The target, an M48 family metallopeptidase from the Patescibacteria group: MWTFRRKRTRRRTRRSAGRQPTKHYLAHKETARAFVHERLALHNAEYSFSYKRVFIKNQKSCWGSCSEKGNLNFNYKLLFLPPHIADYVIIHELCHLAELNHSPKFWSLVAQACPEYKACRKVLKTTTMRGVSYAYGSTTARTTARTA

The starting antibody Fv: VH: DVQLQESGPSLVKPSQTLSLTCSVTGDIRSIYFASWIRKFPGNRLEYMGYVLQEGDTLYNPSLKSRISITRDTSKNQYYLDLNSVTTEDTATYYCANALGTYWGQGTLVTVSA VL: DIVLTQSPATLSVTPGNSVSLSCRASQSVDKVLHWYQQKSHESPRLLIKFASQRESGIPSRFSGSGSGTDFTLSINSVETEDFGMYFCQQLVGGRSTFGGGTKLEIK

Predicted structure:
Amino acid sequence: MWTFRRKRTRRRTRRSAGRQPTKHYLAHKETARAFVHERLALHNAEYSFSYKRVFIKNQKSCWGSCSEKGNLNFNYKLLFLPPHIADYVIIHELCHLAELNHSPKFWSLVAQACPEYKACRKVLKTTTMRGVSYAYGSTTARTTARTA
Amino acid sequence: DVQLQESGPSLVKPSQTLSLTCSVTGDIRSIYFASWIRKFPGNRLEYMGYVLQEGDTLYNPSLKSRISITRDTSKNQYYLDLNSVTTEDTATYYCANALGTYWGQGTLVTVSA
Amino acid sequence: DIVLTQSPATLSVTPGNSVSLSCRASQSVDKVLHWYQQKSHESPRLLIKFASQRESGIPSRFSGSGSGTDFTLSINSVETEDFGMYFCQQLVGGRSTFGGGTKLEIK
């Protein structure tokens, strides 16, 4: 029987790089938290689901998630999506409190608050988190940093 | 639908503590962030700070030695305490949600000997 | 602190004409900037959120533009109910601040 080497318990030089939140995330995290909480309350009025904690994250490829324990996670970059697209992400994760899959029952729940959810999914499939760039002083005027 | 309303004394003496209450009615689950803002004579607005639903606070550094913002979730109330007031603390005090969608009516507090 | 400088301090206008109000930030606030109207003896009223998103119930003659450090509130065909104070607010940097305001008054 052989053992493979996977050593992630050792101290790593990347701990400072992997643990340092970006300046941009730190600047917007609390506004994103307020936005998410208020939109959750608005949309949850018709569902009355219970959830535990809300976390505001800066993940590269995830807009939101829902744990089995009822924790909701949202990317702070939701602030920079079109409002109806951000609402779709919030409604999607709310509905995972009732259905932890993507069954027809799950989508019928989503459709209650977001009947246009298919269009929103299509937009998100063509949107990257790097493509949700926003203007920074002079550097934000560069069009080459944006994706179509 | 959400309503916020400030209450407390309209007159406070210098060196005392100004204490205000923000009461939230209606769909109280839509208020997870409560902020205090004041408007001085001369129309200058100052953001004072906030308390999160989890209880964490953020205060304006110019006030941080004198300010306390707290909440009571069972009463749907948020509280502002400002210690050691002077006449320069005379202002209309507002509570609002974090994104500025809902504001209370405001309460004028005069600090005078 | 991020300083918001509003100009002009006072803007006199005849009803029916259009105006633009400026808000300039000392450092980038991206698009996290709100515009409020405040009339005498009233609470602030949110007009524009996130630089350009008109709040529900706000007339279409109000619009916002800009990002980074330079922001504009535009009022197309000013009406008599539009006179009052206008404030910008930034919500970045861990501490929110307001501009000094622009008074919109009848000419």
């Amino acid at each position: 029987m052989w053992t493979f080497r996977r050593k992630r318990t050792r101290r790593r030089t990347r701990r400072s790089a992997g643990r340092q939140p970006t300046k941009h995330y730190l600047a917007h995290k609390e506004t994103a938290r307020a936005f998410v909480h208020e939109r959750l309350a608005l949309h949850n009025a018709e569902y009355s689901f219970s959830y535990k904690r809300v976390f505001i994250k800066n993940q590269k490829s995830c807009w939101g998630s829902c744990s089995e324990k009822g924790n909701l996670n949202f990317n702070y970059k939701l602030l920079f999506l079109p409002p109806h697209i951000a609402d779709y992400v919030i409604i999607h994760e709310l509905c995972h409190l009732a259905e932890l899959n993507h069954s027809p029952k799950f989508w019928s729940l989503v459709a209650q608050a977001c009947p246009e959810y298919k269009a929103c999914r299509k937009v998100l499939k063509t949107t990257t988190m790097r493509g949700v760039s926003y203007a920074y002083g002079s550097t934000t005027a560069r069009t080459t940093a944006r994706t179509a | 639908d959400v309503q916020l309303q400030e209450s407390g004394p309209s007159l406070v003496k210098p060196s005392q503590t100004l204490s205000l209450t923000c009461s939230v009615t209606g769909d109280i689950r839509s208020i997870y962030f409560a902020s205090w803002i004041r408007k001085f004579p001369g129309n200058r607005l100052e953001y004072m700070g906030y308390v999160l639903q989890e209880g964490d606070t953020l205060y304006n550094p110019s006030l941080k030695s004198r300010i306390s913002i707290t909440r009571d979730t069972s009463k749907n109330q948020y509280y502002l305490d400002l210690n050691s007031v002077t006449t320069e603390d005379t202002a209309t005090y507002y509570c609002a949600n974090a994104l500025g969608t809902y504001w209370g009516q405001g309460t004028l507090v005069t600090v005078s000997a | 602190d991020i300083v918001l400088t509003q100009s002009p301090a006072t803007l006199s206008v005849t009803p029916g004409n259009s105006v633009s109000l400026s808000c300039r930030a000392s450092q980038s606030v991206d698009k996290v900037l709100h515009w409020y109207q405040q009339k005498s003896h009233e609470s602030p009223r949110l007009l524009i959120k996130f630089a350009s998103q008109r709040e529900s119930g706000i007339p279409s003659r109000f619009s916002g533009s800009g990002s980074g450090t330079d922001f504009t509130l535009s009022i197309n065909s000013v009406e008599t109910e539009d006179f009052g104070m206008y404030f910008c607010q930034q919500l970045v940097g861990g501490r929110s601040t307001f501009g000094g305001g622009t008074k919109l008054e009848i000419k």

Antibody residues carry H: (heavy) or L: (light) and are numbered sequentially along each chain; target residues have no prefix. The site centred on a helical stretch from H24 to E38, with hydrophobic L79 and F80 and the loop around Y134 nearby. Initially, H:L99 lay against A34, F35 and E38, H:N97 hydrogen-bonded to E38, and the light chain covered A27, H28 and T31. All structures and outcomes here were computed, so every verdict on binding is a prediction rather than a measurement.

L:D30F lowered predicted affinity relative to the starting design. This CDR-L1 aspartate had hydrogen-bonded to H24 and H28 while resting against H28 and Y134. The mutant could not be placed reliably, plausibly because phenylalanine offered the histidines no hydrogen-bonding partner.

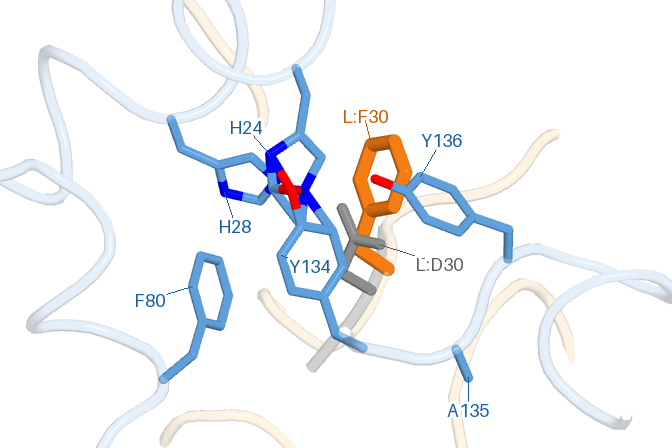
L:D30F overlaid on the earlier pose near H24, H28 and Y134, with the old side chain gray, the new orange and target residues blue. Dashes in these pictures mark polar contacts in a single prediction; a bond that most other predictions lack is treated as absent in the text.

L:F50M/L:L91W also underperformed in silico. The L:F50 ring in CDR-L2 had sat against F35 and L79, and L:L91 in CDR-L3 had made a backbone hydrogen bond to T31. No trustworthy pose emerged; either losing the flat ring or adding a bulky indole could have been responsible.

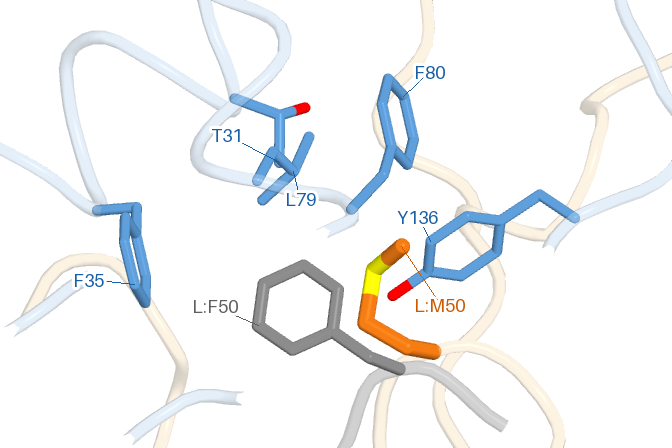
L:F50M with F35, L79 and F80.

With L:L91V alone, predicted affinity fell too, and the binding mode was uncertain. Valine can make the same backbone bond to T31, so that contact did not explain the drop. Its shorter, branched side chain may have supported the loop differently.

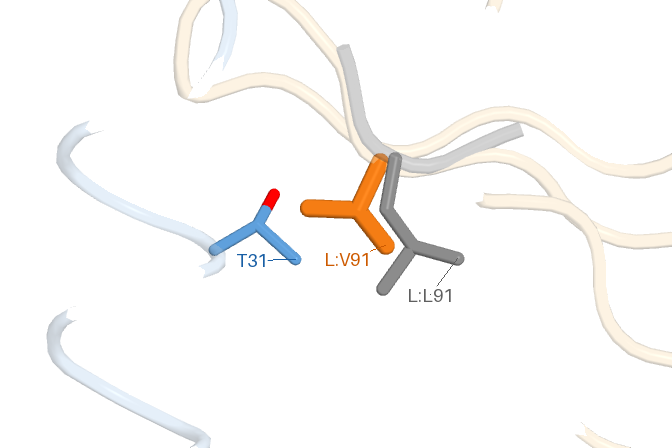
L:L91V beside T31.

L:S28L/L:V32A, both in CDR-L1, underperformed the start computationally and gave no dependable pose. L:S28 had lacked a stable contact, whereas L:V32 had leaned on T31. Alanine may have been too small to fill that space, though the two effects were not separated.

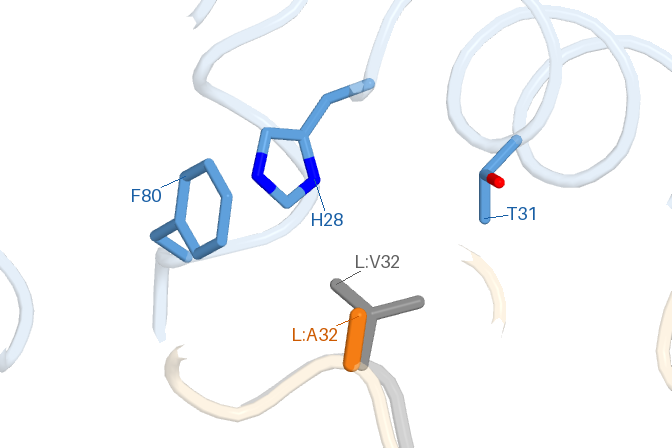
L:V32A superimposed on the earlier pose, with H28, T31 and F80.

Predicted affinity dropped for H:Y32Q/L:G93D. H:Y32 in CDR-H1 had packed against H37, and L:G93 in CDR-L3 had bonded to A27, backbone to backbone. With the new complex unresolved, lost aromatic packing and lost glycine flexibility were both possible causes.

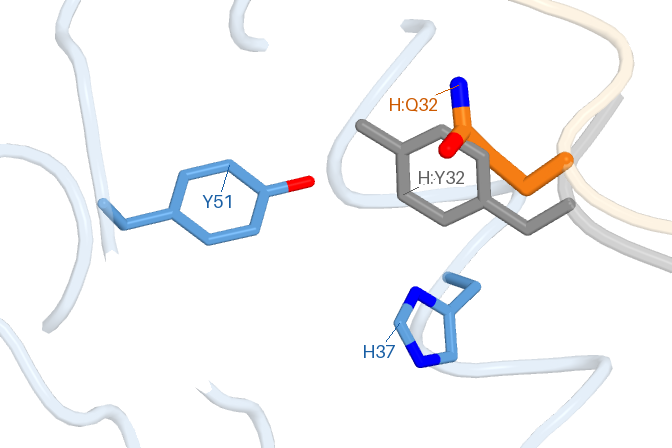
H:Y32Q placed on the earlier pose, with H37 and Y51.

L:S28F on its own fared worse in silico, leaving the starting design as the current lead. The serine had no persistent contact to lose and the phenylalanine mutant had no convincing pose, so the contacts offered no explanation.

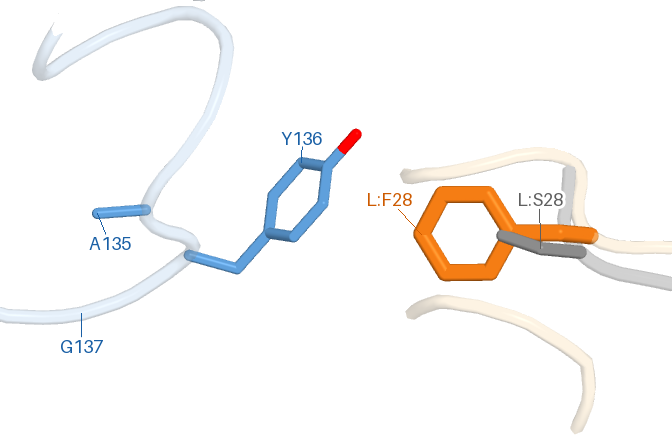
L:S28F with A135, Y136 and G137.

H:F33Y/L:R54S raised predicted affinity sharply and became the current lead. H:F33 in CDR-H1 had packed against A34, which the tyrosine only grazed, while L:54 in CDR-L2 held no steady contact before or after. The pair added a hydroxyl near the helix and removed a positive charge, but the contacts did not account for so large a gain, and neither mutation could be credited alone.

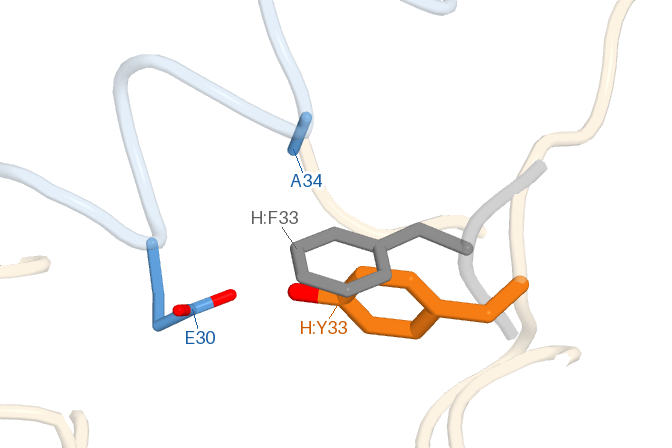
H:F33Y with E30 and A34.

On that background, L:K31G/L:V32I outperformed the current lead in silico and was kept. The pose shifted: L:V32 had by then been resting on H28, whereas isoleucine met L79 and F80. Glycine brushed A135 and S138, where lysine had made no lasting contact. L:D30 also gained a backbone-to-backbone bond with A135, and L:S67 reached T139. Possibly the larger aliphatic group suited the hydrophobic patch while glycine let the target loop approach.

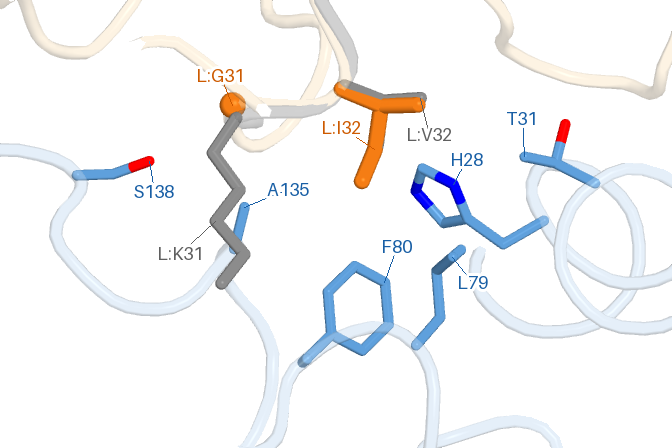
L:K31G/L:V32I with L79, F80, A135 and S138, the old binder overlaid on the new pose.

L:I32Y/L:G93V sent predicted affinity steeply down. No reliable pose remained to show whether the L79/F80 packing or the A27 bond survived. Tyrosine may have been too large for the patch, or valine too restrictive for CDR-L3.

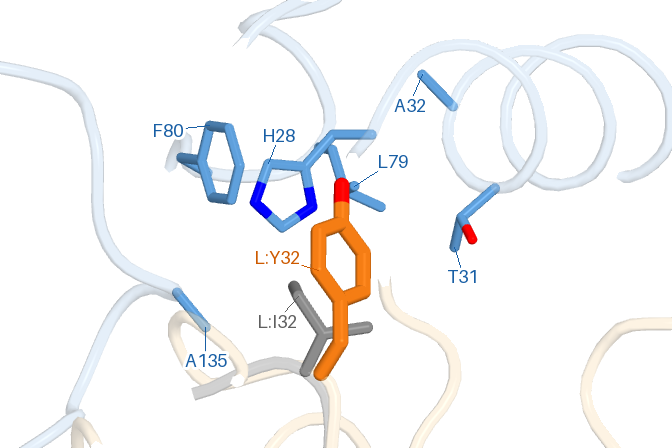
L:I32Y laid over the earlier pose, with T31, L79 and F80.

L:G93I/L:G94S underperformed the current lead in the calculations. Isoleucine preserved the backbone bond to A27, and L:94 still had no steady partner, but H:Y32 lost a contact with A34. Replacing adjacent glycines could have stiffened CDR-L3 and altered how the Fv sat.

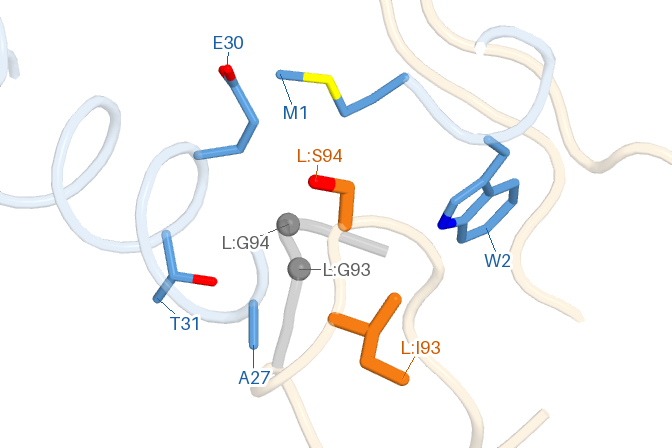
L:G93I/L:G94S with A27, E30 and T31.

For L:G31E/L:G93Y, the fall in predicted affinity was large. The glycines had skimmed A135 and S138 and bonded to A27, respectively, and the mutant could not be positioned with confidence. Either location may have lacked room for a large side chain.

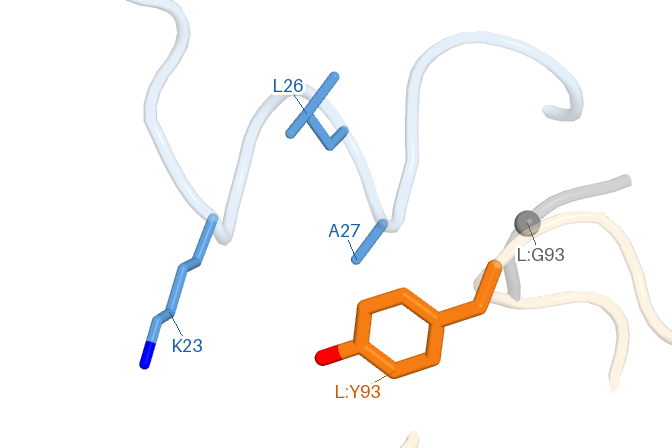
L:G93Y mapped onto the earlier pose, with K23, L26 and A27.

The single mutation L:G31I underperformed in silico. Isoleucine traded glycine's light touch on A135 and S138 for packing against F80, but the L:D30 bond to A135 and the L:S67 contact with T139 disappeared. This suggested that a side chain here interfered with the target loop's approach.

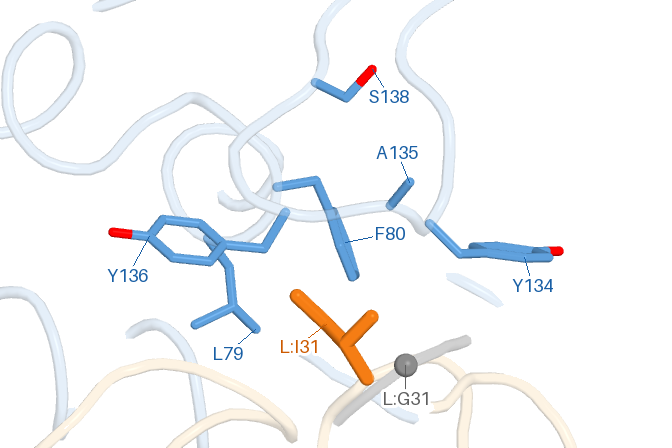
L:G31I with F80, A135 and S138.

L:S28F, now made on the current lead, again reduced predicted affinity. Serine had lightly touched Y134; phenylalanine found no stable partner, and L:V92 lost its packing against A27. Bulk at this edge apparently disturbed nearby contacts without adding any.

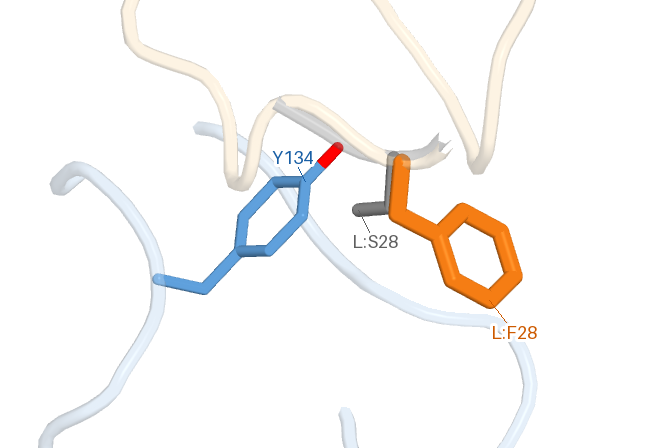
L:S28F beside Y134.

L:L91F/L:G93S underperformed by a wide margin in silico. The backbone bonds to T31 and A27 both persisted, and serine even added packing on A27. However, L:I32 lost L79, H:Y32 lost A34 and L:S67 lost T139, suggesting that the local fit came at the expense of the wider interface.

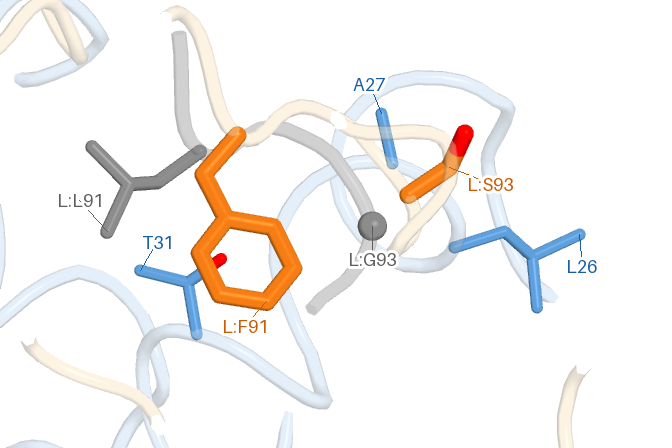
L:L91F/L:G93S with L26, A27 and T31.

Predicted affinity rose with H:A98Y, which was retained. The CDR-H3 alanine had scarcely reached A34 and E38, whereas tyrosine hydrogen-bonded to T31 and packed against T31 and A34. The pose shifted, and H:Y33 gained hydrogen bonds to R33 and to both the side chain and backbone of E30. The ring probably filled unused space along the helix. The H:Y32 contact with A34 and the L:S67 contact with T139 vanished here too, so neither seemed essential.

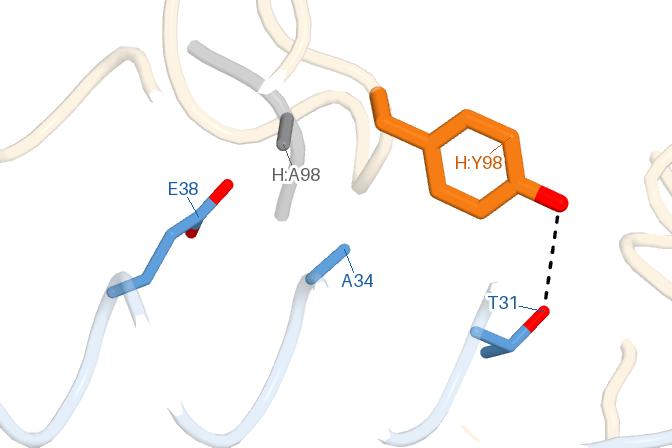
H:A98Y with T31, A34 and E38.

That mutant was the best overall, carrying H:F33Y/H:A98Y/L:K31G/L:V32I/L:R54S, with predicted affinity far above the start: VH: DVQLQESGPSLVKPSQTLSLTCSVTGDIRSIYYASWIRKFPGNRLEYMGYVLQEGDTLYNPSLKSRISITRDTSKNQYYLDLNSVTTEDTATYYCANYLGTYWGQGTLVTVSA VL: DIVLTQSPATLSVTPGNSVSLSCRASQSVDGILHWYQQKSHESPRLLIKFASQSESGIPSRFSGSGSGTDFTLSINSVETEDFGMYFCQQLVGGRSTFGGGTKLEIK

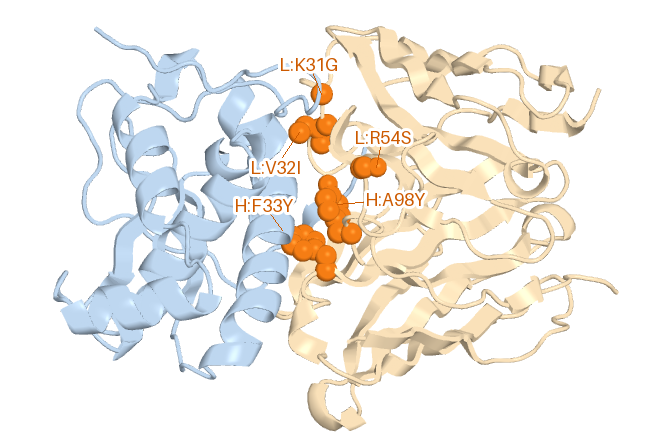
The whole final complex, target pale blue and binder pale orange, with side chains that differ from the start as orange spheres.

For this target, the predictions favored tyrosines at H:33 and H:98, combining packing with hydrogen bonds along E30 to A34, beside hydrophobic H:L99 and polar H:N97. On the light chain, they favored aspartate at L:30 for the histidines, glycine at L:31 beside the target loop, and hydrophobic L:I32 and L:F50 around F35, L79 and F80. H:Y33, L:I32 and L:S54 arrived in pairs of mutations, so their individual value stayed uncertain. H:D56, H:T57, H:L58 and nearby framework residues also held the target's N-terminus in the final model, but were never varied.

The predictions argued against bulk at L:28 or L:31, phenylalanine at L:30, and replacing L:L91. Every mutant that replaced L:G93 also lost ground, though always alongside another mutation, so glycine remained the best-supported choice there.